# Side-chain replacements in a nanobody against a Clostridioides difficile regulator

The target was a helix-turn-helix transcriptional regulator from Clostridioides difficile.

Target sequence: NGYKRQHVLYAWRNNMEYKKQLFVDIGKRLKICRNELNLTQEEFAEILGISLTYYGQIERGMNGPSLEKILLLYLKLNIDPTYLITGKVFYNLDVDVLLENCQSDKKHAFEQLIKNAINLLK

Starting nanobody, numbered sequentially along the chain: QVQLVESGGGLVRTGGSLRLSCAASGSVSGSSAMKWYRQAPGLQREWIATIVGRDIIKYASSVEGRFTGSRENEETVYLYLNNLEPEDTAVYYCEVRIIGFLISYWGQGTQVTVSS

Backbone model:
């Protein structure tokens, strides 16, 4: 019984620590996103319809954003929910589009970088 | 896939004005964040403005007071360039980025040339 009780407490503590880390990681990614957009915490809070204090708690990882707030971040600010929640970055590259946008005097160098990257995968 | 098309550039005298537009098409629409940049010959690309939804517009200090951004609709934003000087000569670009994706989407740019 004490044996089983300790096992349950260990599992509960691990779950709480995972949740805390999840909120910390989301908060860090929100700060990165906000800086990339050149917006203040006050402006992010306004977009989300929440107080500055509450937004500050989210960025520090003390709270997590609700599903509705995650949706607003995507719809209003182009913040991908999978990136926000998990940190996963999508590398959905279209090389033809990239070359189309490349300055003509840099195209050869860009093509060599792509070729070298492909060779690293061999 | 997102396509961006800038327009409204041209040749204008010092002190003149232009209206640039950026139209987004493809799978991105709505109240997306859109940014304006410019690149003069031999210089690095310079951020000018960020337009978020209808109400939040931020400007670089180099253009504040002279340039005004606005949103026409879910797919189109404007940048009004006033009191233009030769130093404003550049190719003007708009950018949309979905944060969480490696690559931003850029338009082809529109040339602004300010003559003395």
């Amino acid at each position: 019984n004490g044996y089983k009780r300790q096992h349950v407490l260990y599992a509960w503590r691990n779950n709480m620590e995972y949740k805390k880390q999840l909120f910390v990681d989301i908060g860090k990614r929100l700060k990165i996103c906000r800086n990339e957009l050149n917006l203040t915490q006050e402006e992010f809070a306004e977009i989300l319809g929440i107080s500055l204090t509450y937004y500050g708690q989210i960025e520090r990882g003390m709270n997590g954003p609700s599903l509705e707030k995650i949706l607003l971040l995507y719809l209003k600010l182009n913040i991908d929910p999978t990136y926000l929640i998990t940190g996963k970055v999508f590398y959905n590259l279209d090389v033809d589009v990239l070359l189309e946008n490349c300055q003509s005097d840099k195209k050869h160098a860009f093509e060599q970088l792509i070729k070298n990257a492909i060779n690293l995968l061999k | 896939q997102v396509q961006l098309v800038e327009s409204g550039g041209g040749l204008v005298r010092t002190g003149g004005s232009l209206r640039l537009s950026c139209a987004a098409s493809g799978s991105v629409s709505g109240s997306s964040a859109m940014k304006w940049y410019r690149q003069a010959p031999g210089l690095q690309r310079e951020w000018i403005a960020t337009i978020v939804g209808r109400d939040i517009i931020k400007y670089a200090s180099s253009v504040e007071g002279r340039f005004t951004g606005s949103r026409e609709n879910e797919e189109t934003v404007y940048l009004y360039l006033n009191n233009l000087e030769p130093e404003d000569t550049a190719v003007y670009y708009c950018e949309v980025r979905i944060i969480g994706f490696l690559i931003s989407y850029w338009g082809q740019g529109t040339q602004v040339t300010v003559s003395s």

All structures and binding effects described here were computed, and none was measured experimentally.

## 1. G100L

Replacing CDR3's G100 with leucine was predicted to be harmful relative to the starting design, the first baseline. The glycine had hydrogen-bonded to target F90, backbone to backbone. Leucine may have restricted the loop's shape, but the variant could not be placed reliably and was set aside.

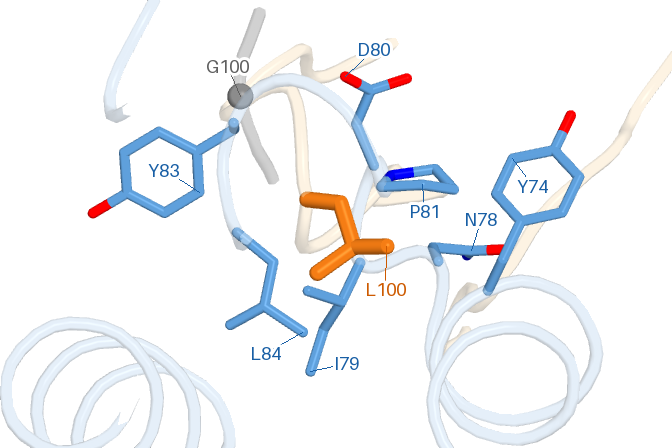
G100L, overlaid on the baseline pose near target N78, D80 and Y83, with the old side chain gray, the new one orange and target residues blue. Only one of the repeated predictions is pictured each time, with dashes for its possible hydrogen bonds; the text goes by what most predictions agree on, which may be fewer bonds.

## 2. I98L, F101L, L102F

Together, I98L, F101L and L102F in CDR3 were predicted to be damaging. I98 had rested against target N78, F101 against target D80 and F90, and L102 against target Y91 while bonding to F90's backbone. Keeping these positions hydrophobic was not enough, though the uncertain pose left the cause open. The baseline stood.

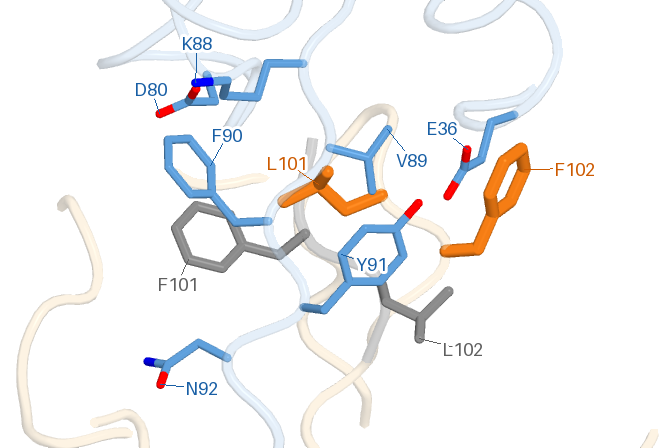
F101L and L102F, overlaid on the baseline pose near target D80, F90 and Y91.

## 3. F101I

On its own, F101I was predicted to be harmful and was dropped. No dependable pose emerged. A branched isoleucine probably could not reproduce the broad, flat surface that the phenylalanine ring had offered target D80 and F90.

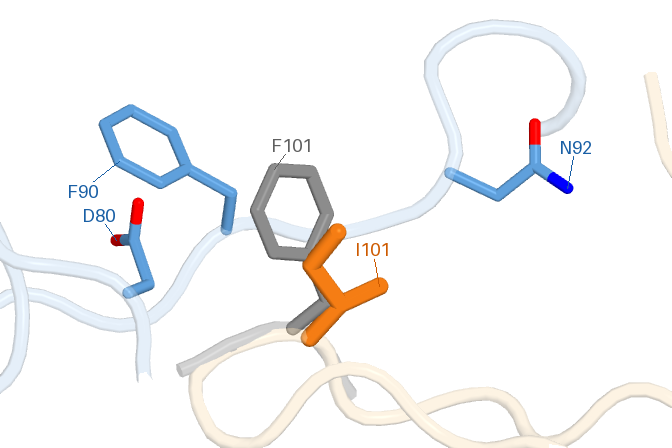
F101I beside target D80, F90 and N92.

## 4. K58L

The CDR2 replacement K58L was predicted to be severely damaging. Lysine had lain along target L39 and formed a salt bridge with target E43. Leucine kept the hydrocarbon character but removed the charge, a plausible cause, although its placement was uncertain. K58 stayed.

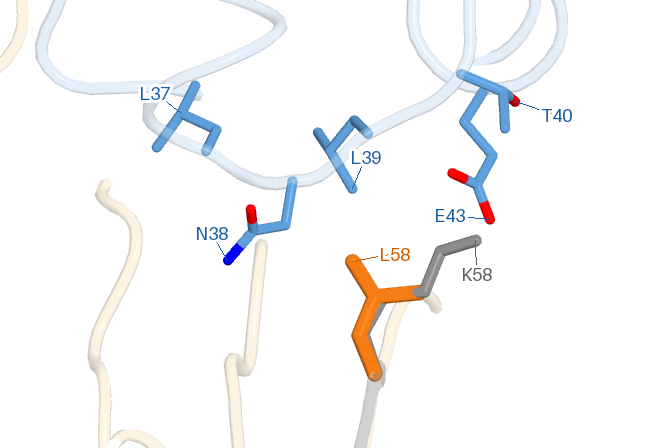
K58L, overlaid on the baseline pose near target L39 and E43.

## 5. I99W

I99W, in CDR3, was predicted to be tolerated, with no clear gain. Like isoleucine, tryptophan nestled among target C33, E36, L37, I79 and Y83 and bonded to the backbone of target N78 and D80. It added a hydrogen bond to E36, so this largely hydrophobic patch apparently had room for a large ring.

Elsewhere, new hydrogen bonds, including binder W47's to target N38, may have been offset as binder I56 left target E43 and binder F101 left target D80. The baseline kept I99.

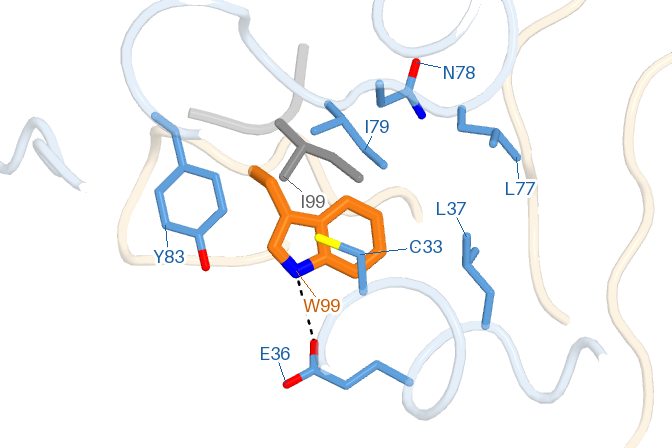
I99W among target C33, E36, L37, I79 and Y83.

## 6. S31Y, V52W

Pairing S31Y in CDR1 with V52W in CDR2 was predicted to be harmful. S31 had only grazed target L75 and K76, while V52 had sat against target L77. Either large ring might have crowded the helix carrying those residues, but no trustworthy pose was available to check. Neither was retained.

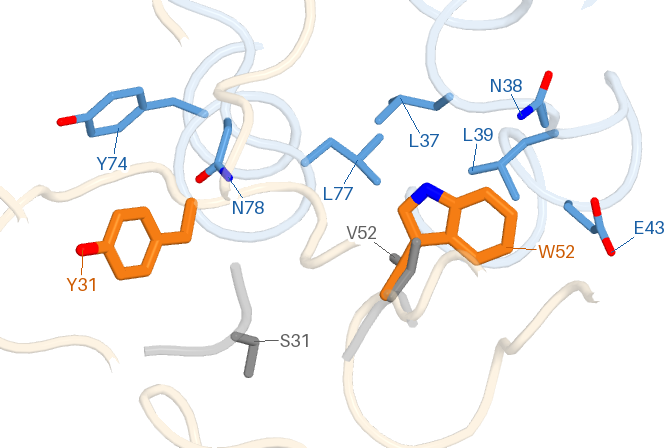
V52W and S31Y, overlaid on the baseline pose near target L37, L77 and N78.

## 7. I99R, F101S, L102P

The CDR3 combination I99R, F101S and L102P was predicted to be damaging and was discarded. Arginine brought charge to the position facing target L37 and I79, serine removed the ring beside target F90, and proline lacked a backbone NH for hydrogen bonding. Any of these could have mattered, and the pose remained unresolved.

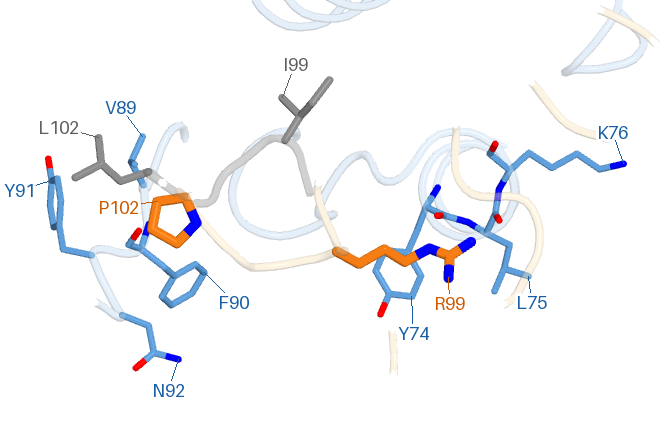
I99R and L102P, overlaid on the baseline pose near target K76, F90 and Y91.

## 8. G100Y, F101L, L102M

G100Y with F101L and L102M was predicted to be harmless, though no improvement. The nanobody shifted, and Y100 lay against target C33, D80, Y83 and V89, hydrogen-bonding to the backbone of target N78 and D80. L101 moved to target V89 and Y91, while M102 made only glancing contact.

The backbone bonds from positions 100 and 102 to target F90 disappeared, and binder I99 lost its contact with target I79. Position 100 could thus hold a large residue in a rearranged interface, but the baseline was unchanged.

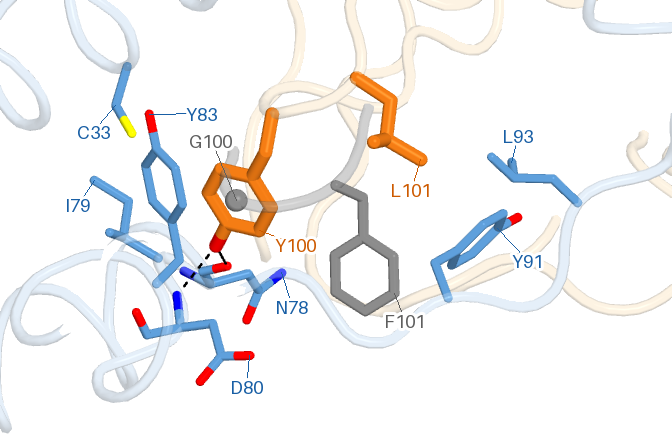
G100Y and F101L near target C33, D80, Y83 and Y91.

## 9. I56R, R97T, I99L

Combining I56R in CDR2 with R97T and I99L in CDR3 was predicted to be harmful. The set put a charge where I56 had met target E43 and I47, removed R97's salt bridge to target E36, and reshaped the side chain facing target C33 and L37. With the binding geometry in doubt, none could be singled out, and all were dropped.

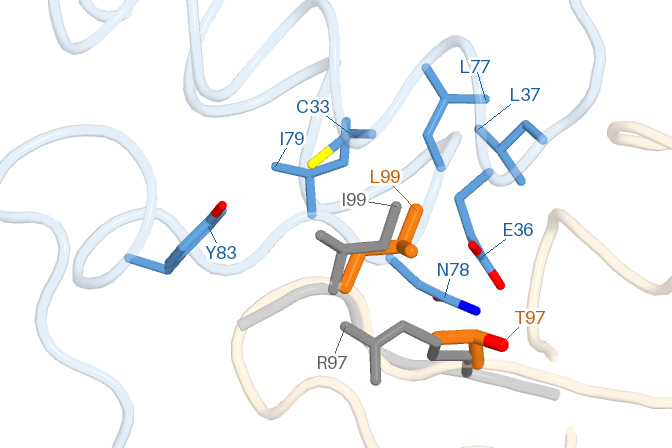
I99L and R97T near target C33, E36, L37 and I79.

## 10. A33S

Though chemically modest, A33S in CDR1 was predicted to be damaging. Alanine's backbone had hydrogen-bonded to target N78. Serine could in principle do the same, so that contact did not explain the result, and the new pose was unreliable. The baseline kept alanine.

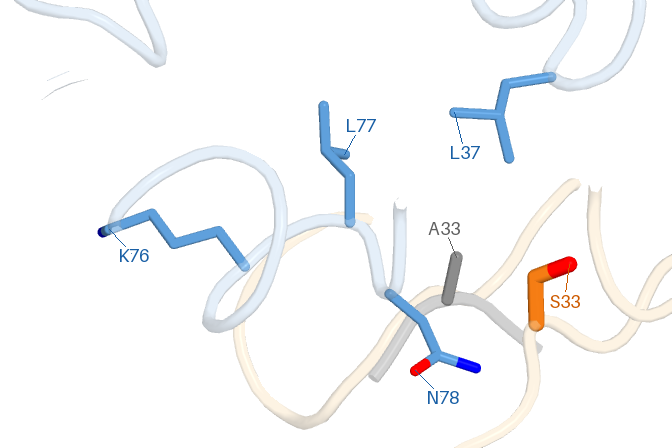
A33S near target L37, L77 and N78.

## 11. S29G

S29G, also in CDR1, was predicted to be helpful and became the baseline. Serine had made no consistent target contact, and glycine merely brushed target L75. The gains appeared in CDR3, where the backbones of L102 and I103 hydrogen-bonded to target N92 and I103 also leaned against it. Added flexibility may have let the nanobody settle differently, an indirect effect that the contacts could not establish.

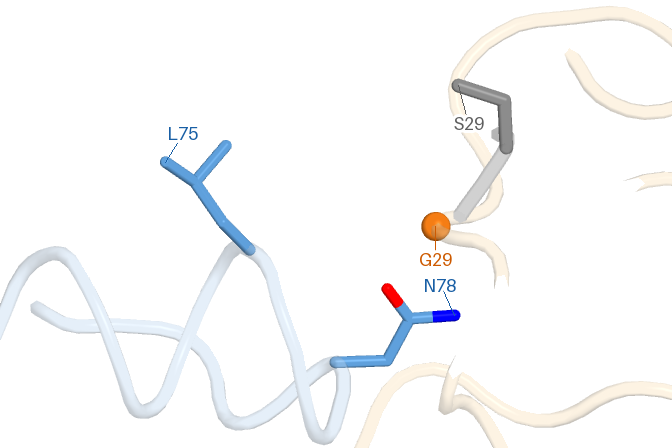
S29G near target L75 and N78, with the previous binder overlaid on the variant's pose.

## 12. K58L, I98N, L102H

K58L in CDR2, joined by I98N and L102H in CDR3, was predicted to be highly harmful. In this baseline K58 only skimmed target N38, and I98 target N78 and D80. L102 lay against target Y91 and bonded through its backbone to target F90 and N92.

The variant had no credible pose and was rejected. The result echoed K58L alone, but a lost salt bridge could not explain it here, and the CDR3 replacements may have contributed.

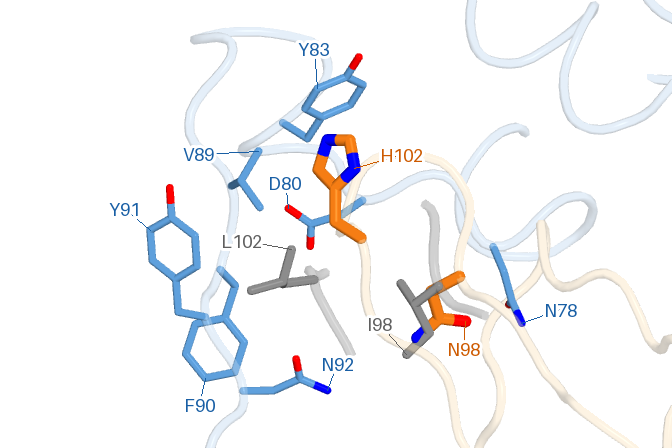
L102H and I98N, overlaid on the baseline pose near target N78, D80, F90 and Y91.

## 13. I98R

By itself, I98R was predicted to be damaging. Arginine made fuller contact with target N78 than isoleucine had, but binder R97 stopped resting against target E36, and binder L102 lost its backbone bonds to target F90 and N92. In this loop, those losses seemed to outweigh the gains, which included L102 reaching target V89. The baseline stood.

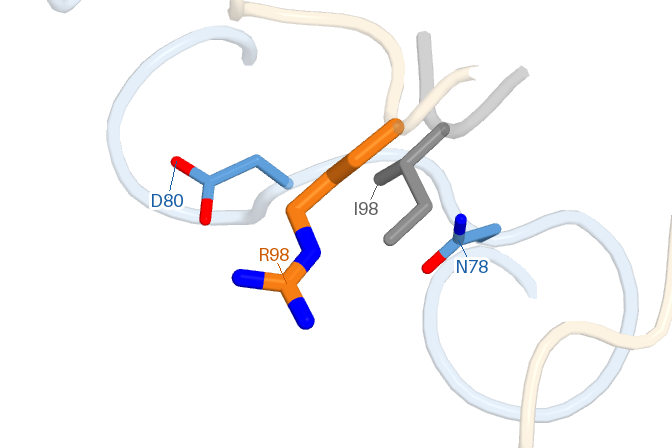
I98R beside target N78 and D80.

## 14. S32Y, F101Y

S32Y in CDR1 and F101Y in CDR3 were jointly predicted to be advantageous, and both entered the baseline. Y32, like serine, made only light contact around target K76 and N78. Y101 kept phenylalanine's partners, target D80, F90 and N92. A hydroxyl might suit those partly polar surroundings, but no new hydrogen bond appeared, and the contacts neither explained the gain nor assigned it to one tyrosine.

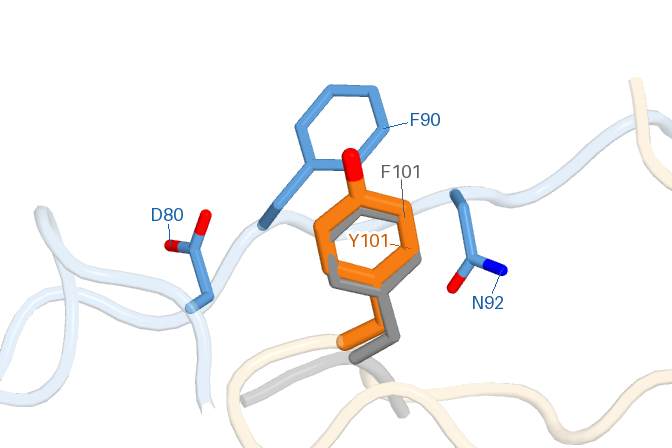
F101Y beside target D80, F90 and N92.

## 15. Y101L

Y101L was predicted to be strongly damaging. Leucine lost target D80 and scarcely reached target F90 and N92. Next door, binder L102 lost its backbone bonds to those last two residues and its contact with target L93. New contacts from binder W47 to target N38 and binder K58 to target E43 did not compensate.

The ring probably braced this stretch of CDR3. Leucine had been tolerated here only alongside Y100 and M102, in a shifted pose. Y101 stayed.

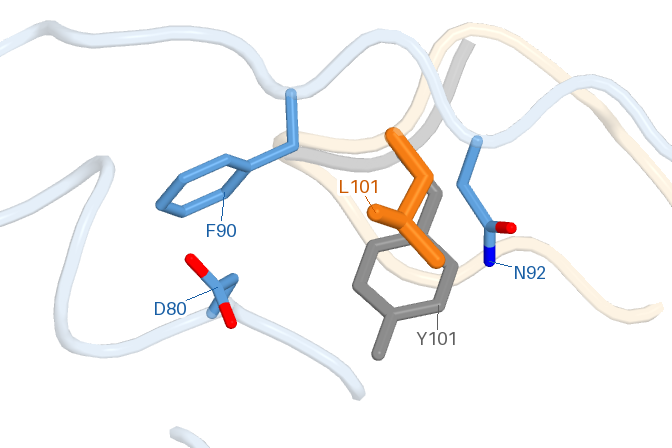
Y101L beside target D80, F90 and N92.

## 16. R97L, I98R, L102G

As a group, R97L, I98R and L102G in CDR3 were predicted to be helpful and formed the next baseline. The pose shifted. L97 stayed against target E36 without the former salt bridge, and R98 lightly touched target E36 and F90. G102 only brushed E36, giving up leucine's contacts along target F90 to L93.

Binder K35 and framework residue W47 gained hydrogen bonds to target N38, and Y32 replaced A33 as the binder's backbone partner for target N78. Glycine's flexibility may have allowed this reseating, but no replacement could be credited individually. Since I98R alone had been harmful, its effect probably depended on its neighbors.

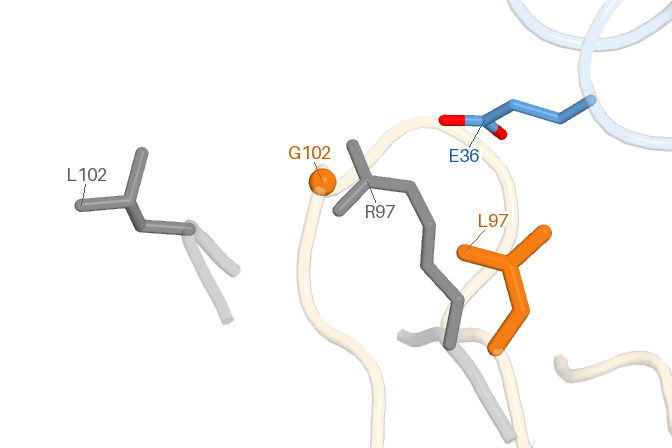
L102G and R97L near target E36, with the previous binder overlaid on the variant's pose.

## 17. K35V, T50H

K35V in CDR1 with T50H in CDR2 was predicted to be very harmful. K35 had hydrogen-bonded to target N38 and the backbone of target E36, whereas the short, nonpolar valine made no lasting contact. H50 stayed against target L37 and bonded to the backbone of E36 and L37, but lost threonine's bond to N38.

Binder W47 also lost N38, and binder V52 lost L37. The collapse of the network around N38 was the likeliest cause, and the baseline was retained.

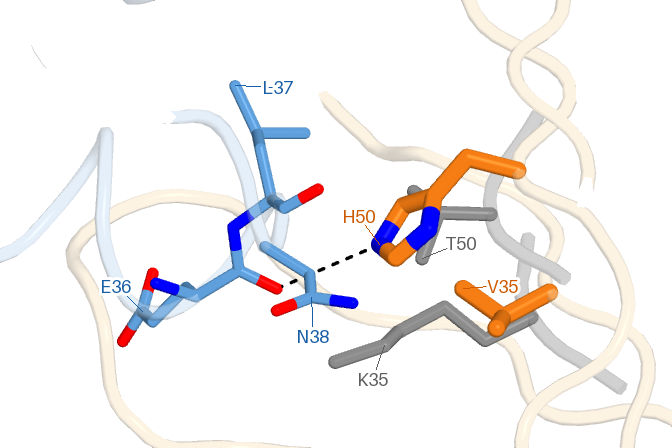
T50H and K35V near target E36, L37 and N38.

## 18. G100S, I103T

The CDR3 pair G100S and I103T was predicted to be damaging. Glycine's backbone had hydrogen-bonded to target E36 and Y83, while serine kept the E36 bond but only rested against Y83. The smaller, more polar threonine lost isoleucine's contact with target Y91. Binder Y101 picked up Y91, apparently without making good these losses, and neither replacement was kept.

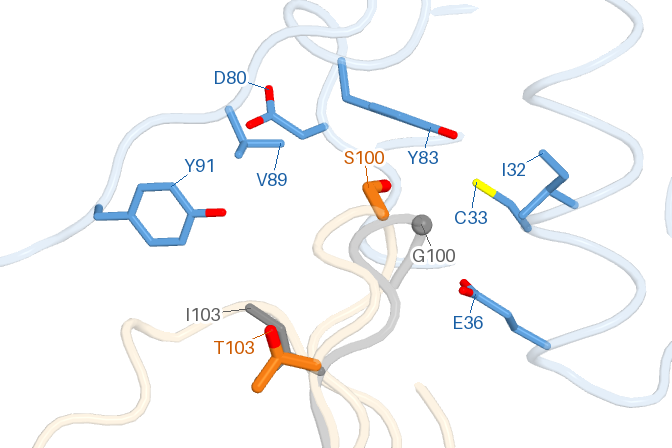
G100S and I103T near target E36, Y83 and Y91.

## The resulting design

The best design was variant 16, carrying S29G, S32Y, R97L, I98R, F101Y and L102G. Its interface was modelled with confidence, and it was predicted to be far better than the start.

Final sequence: QVQLVESGGGLVRTGGSLRLSCAASGSVGGSYAMKWYRQAPGLQREWIATIVGRDIIKYASSVEGRFTGSRENEETVYLYLNNLEPEDTAVYYCEVLRIGYGISYWGQGTQVTVSS

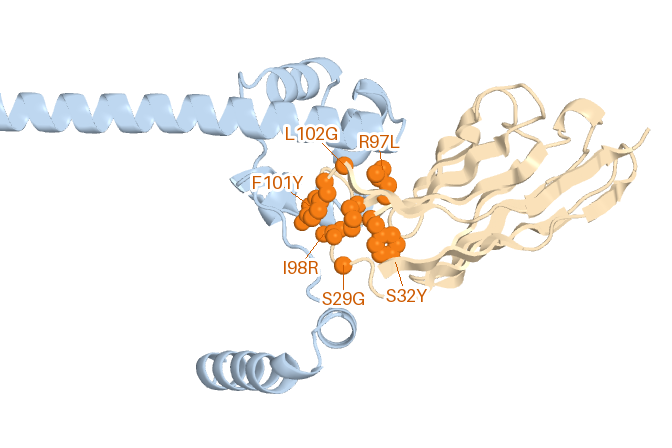
The whole final complex, with the target pale blue, the binder pale orange and side chains that differ from the start as orange spheres.

## What the target wanted from a binder

The predictions favored polar partners around target N38, supplied by binder K35, W47, T50 and K58. Lysine at 58 also paired with target E43. Nonpolar side chains suited the neighboring surface: binder V52 and I56 covered target L77, with I56 reaching target I47, and binder I99 met target C33 and L37. Tryptophan was tolerated at 99 in the starting design.

Backbone hydrogen bonds linked binder Y32 to target N78 and binder G100 to target E36 and Y83. The predictions favored an aromatic ring at binder position 101, finally against target Y83 and V89, and were consistent with a hydrophobic residue at 103 beside target Y91. Glycine was favored at binder position 29, while L97, R98 and G102 were supported only as a set.

The replacements to avoid, on these predictions, were leucine at 58, K35V together with T50H, serine at 33, and a lone change to leucine at 100 or to an aliphatic residue at 101.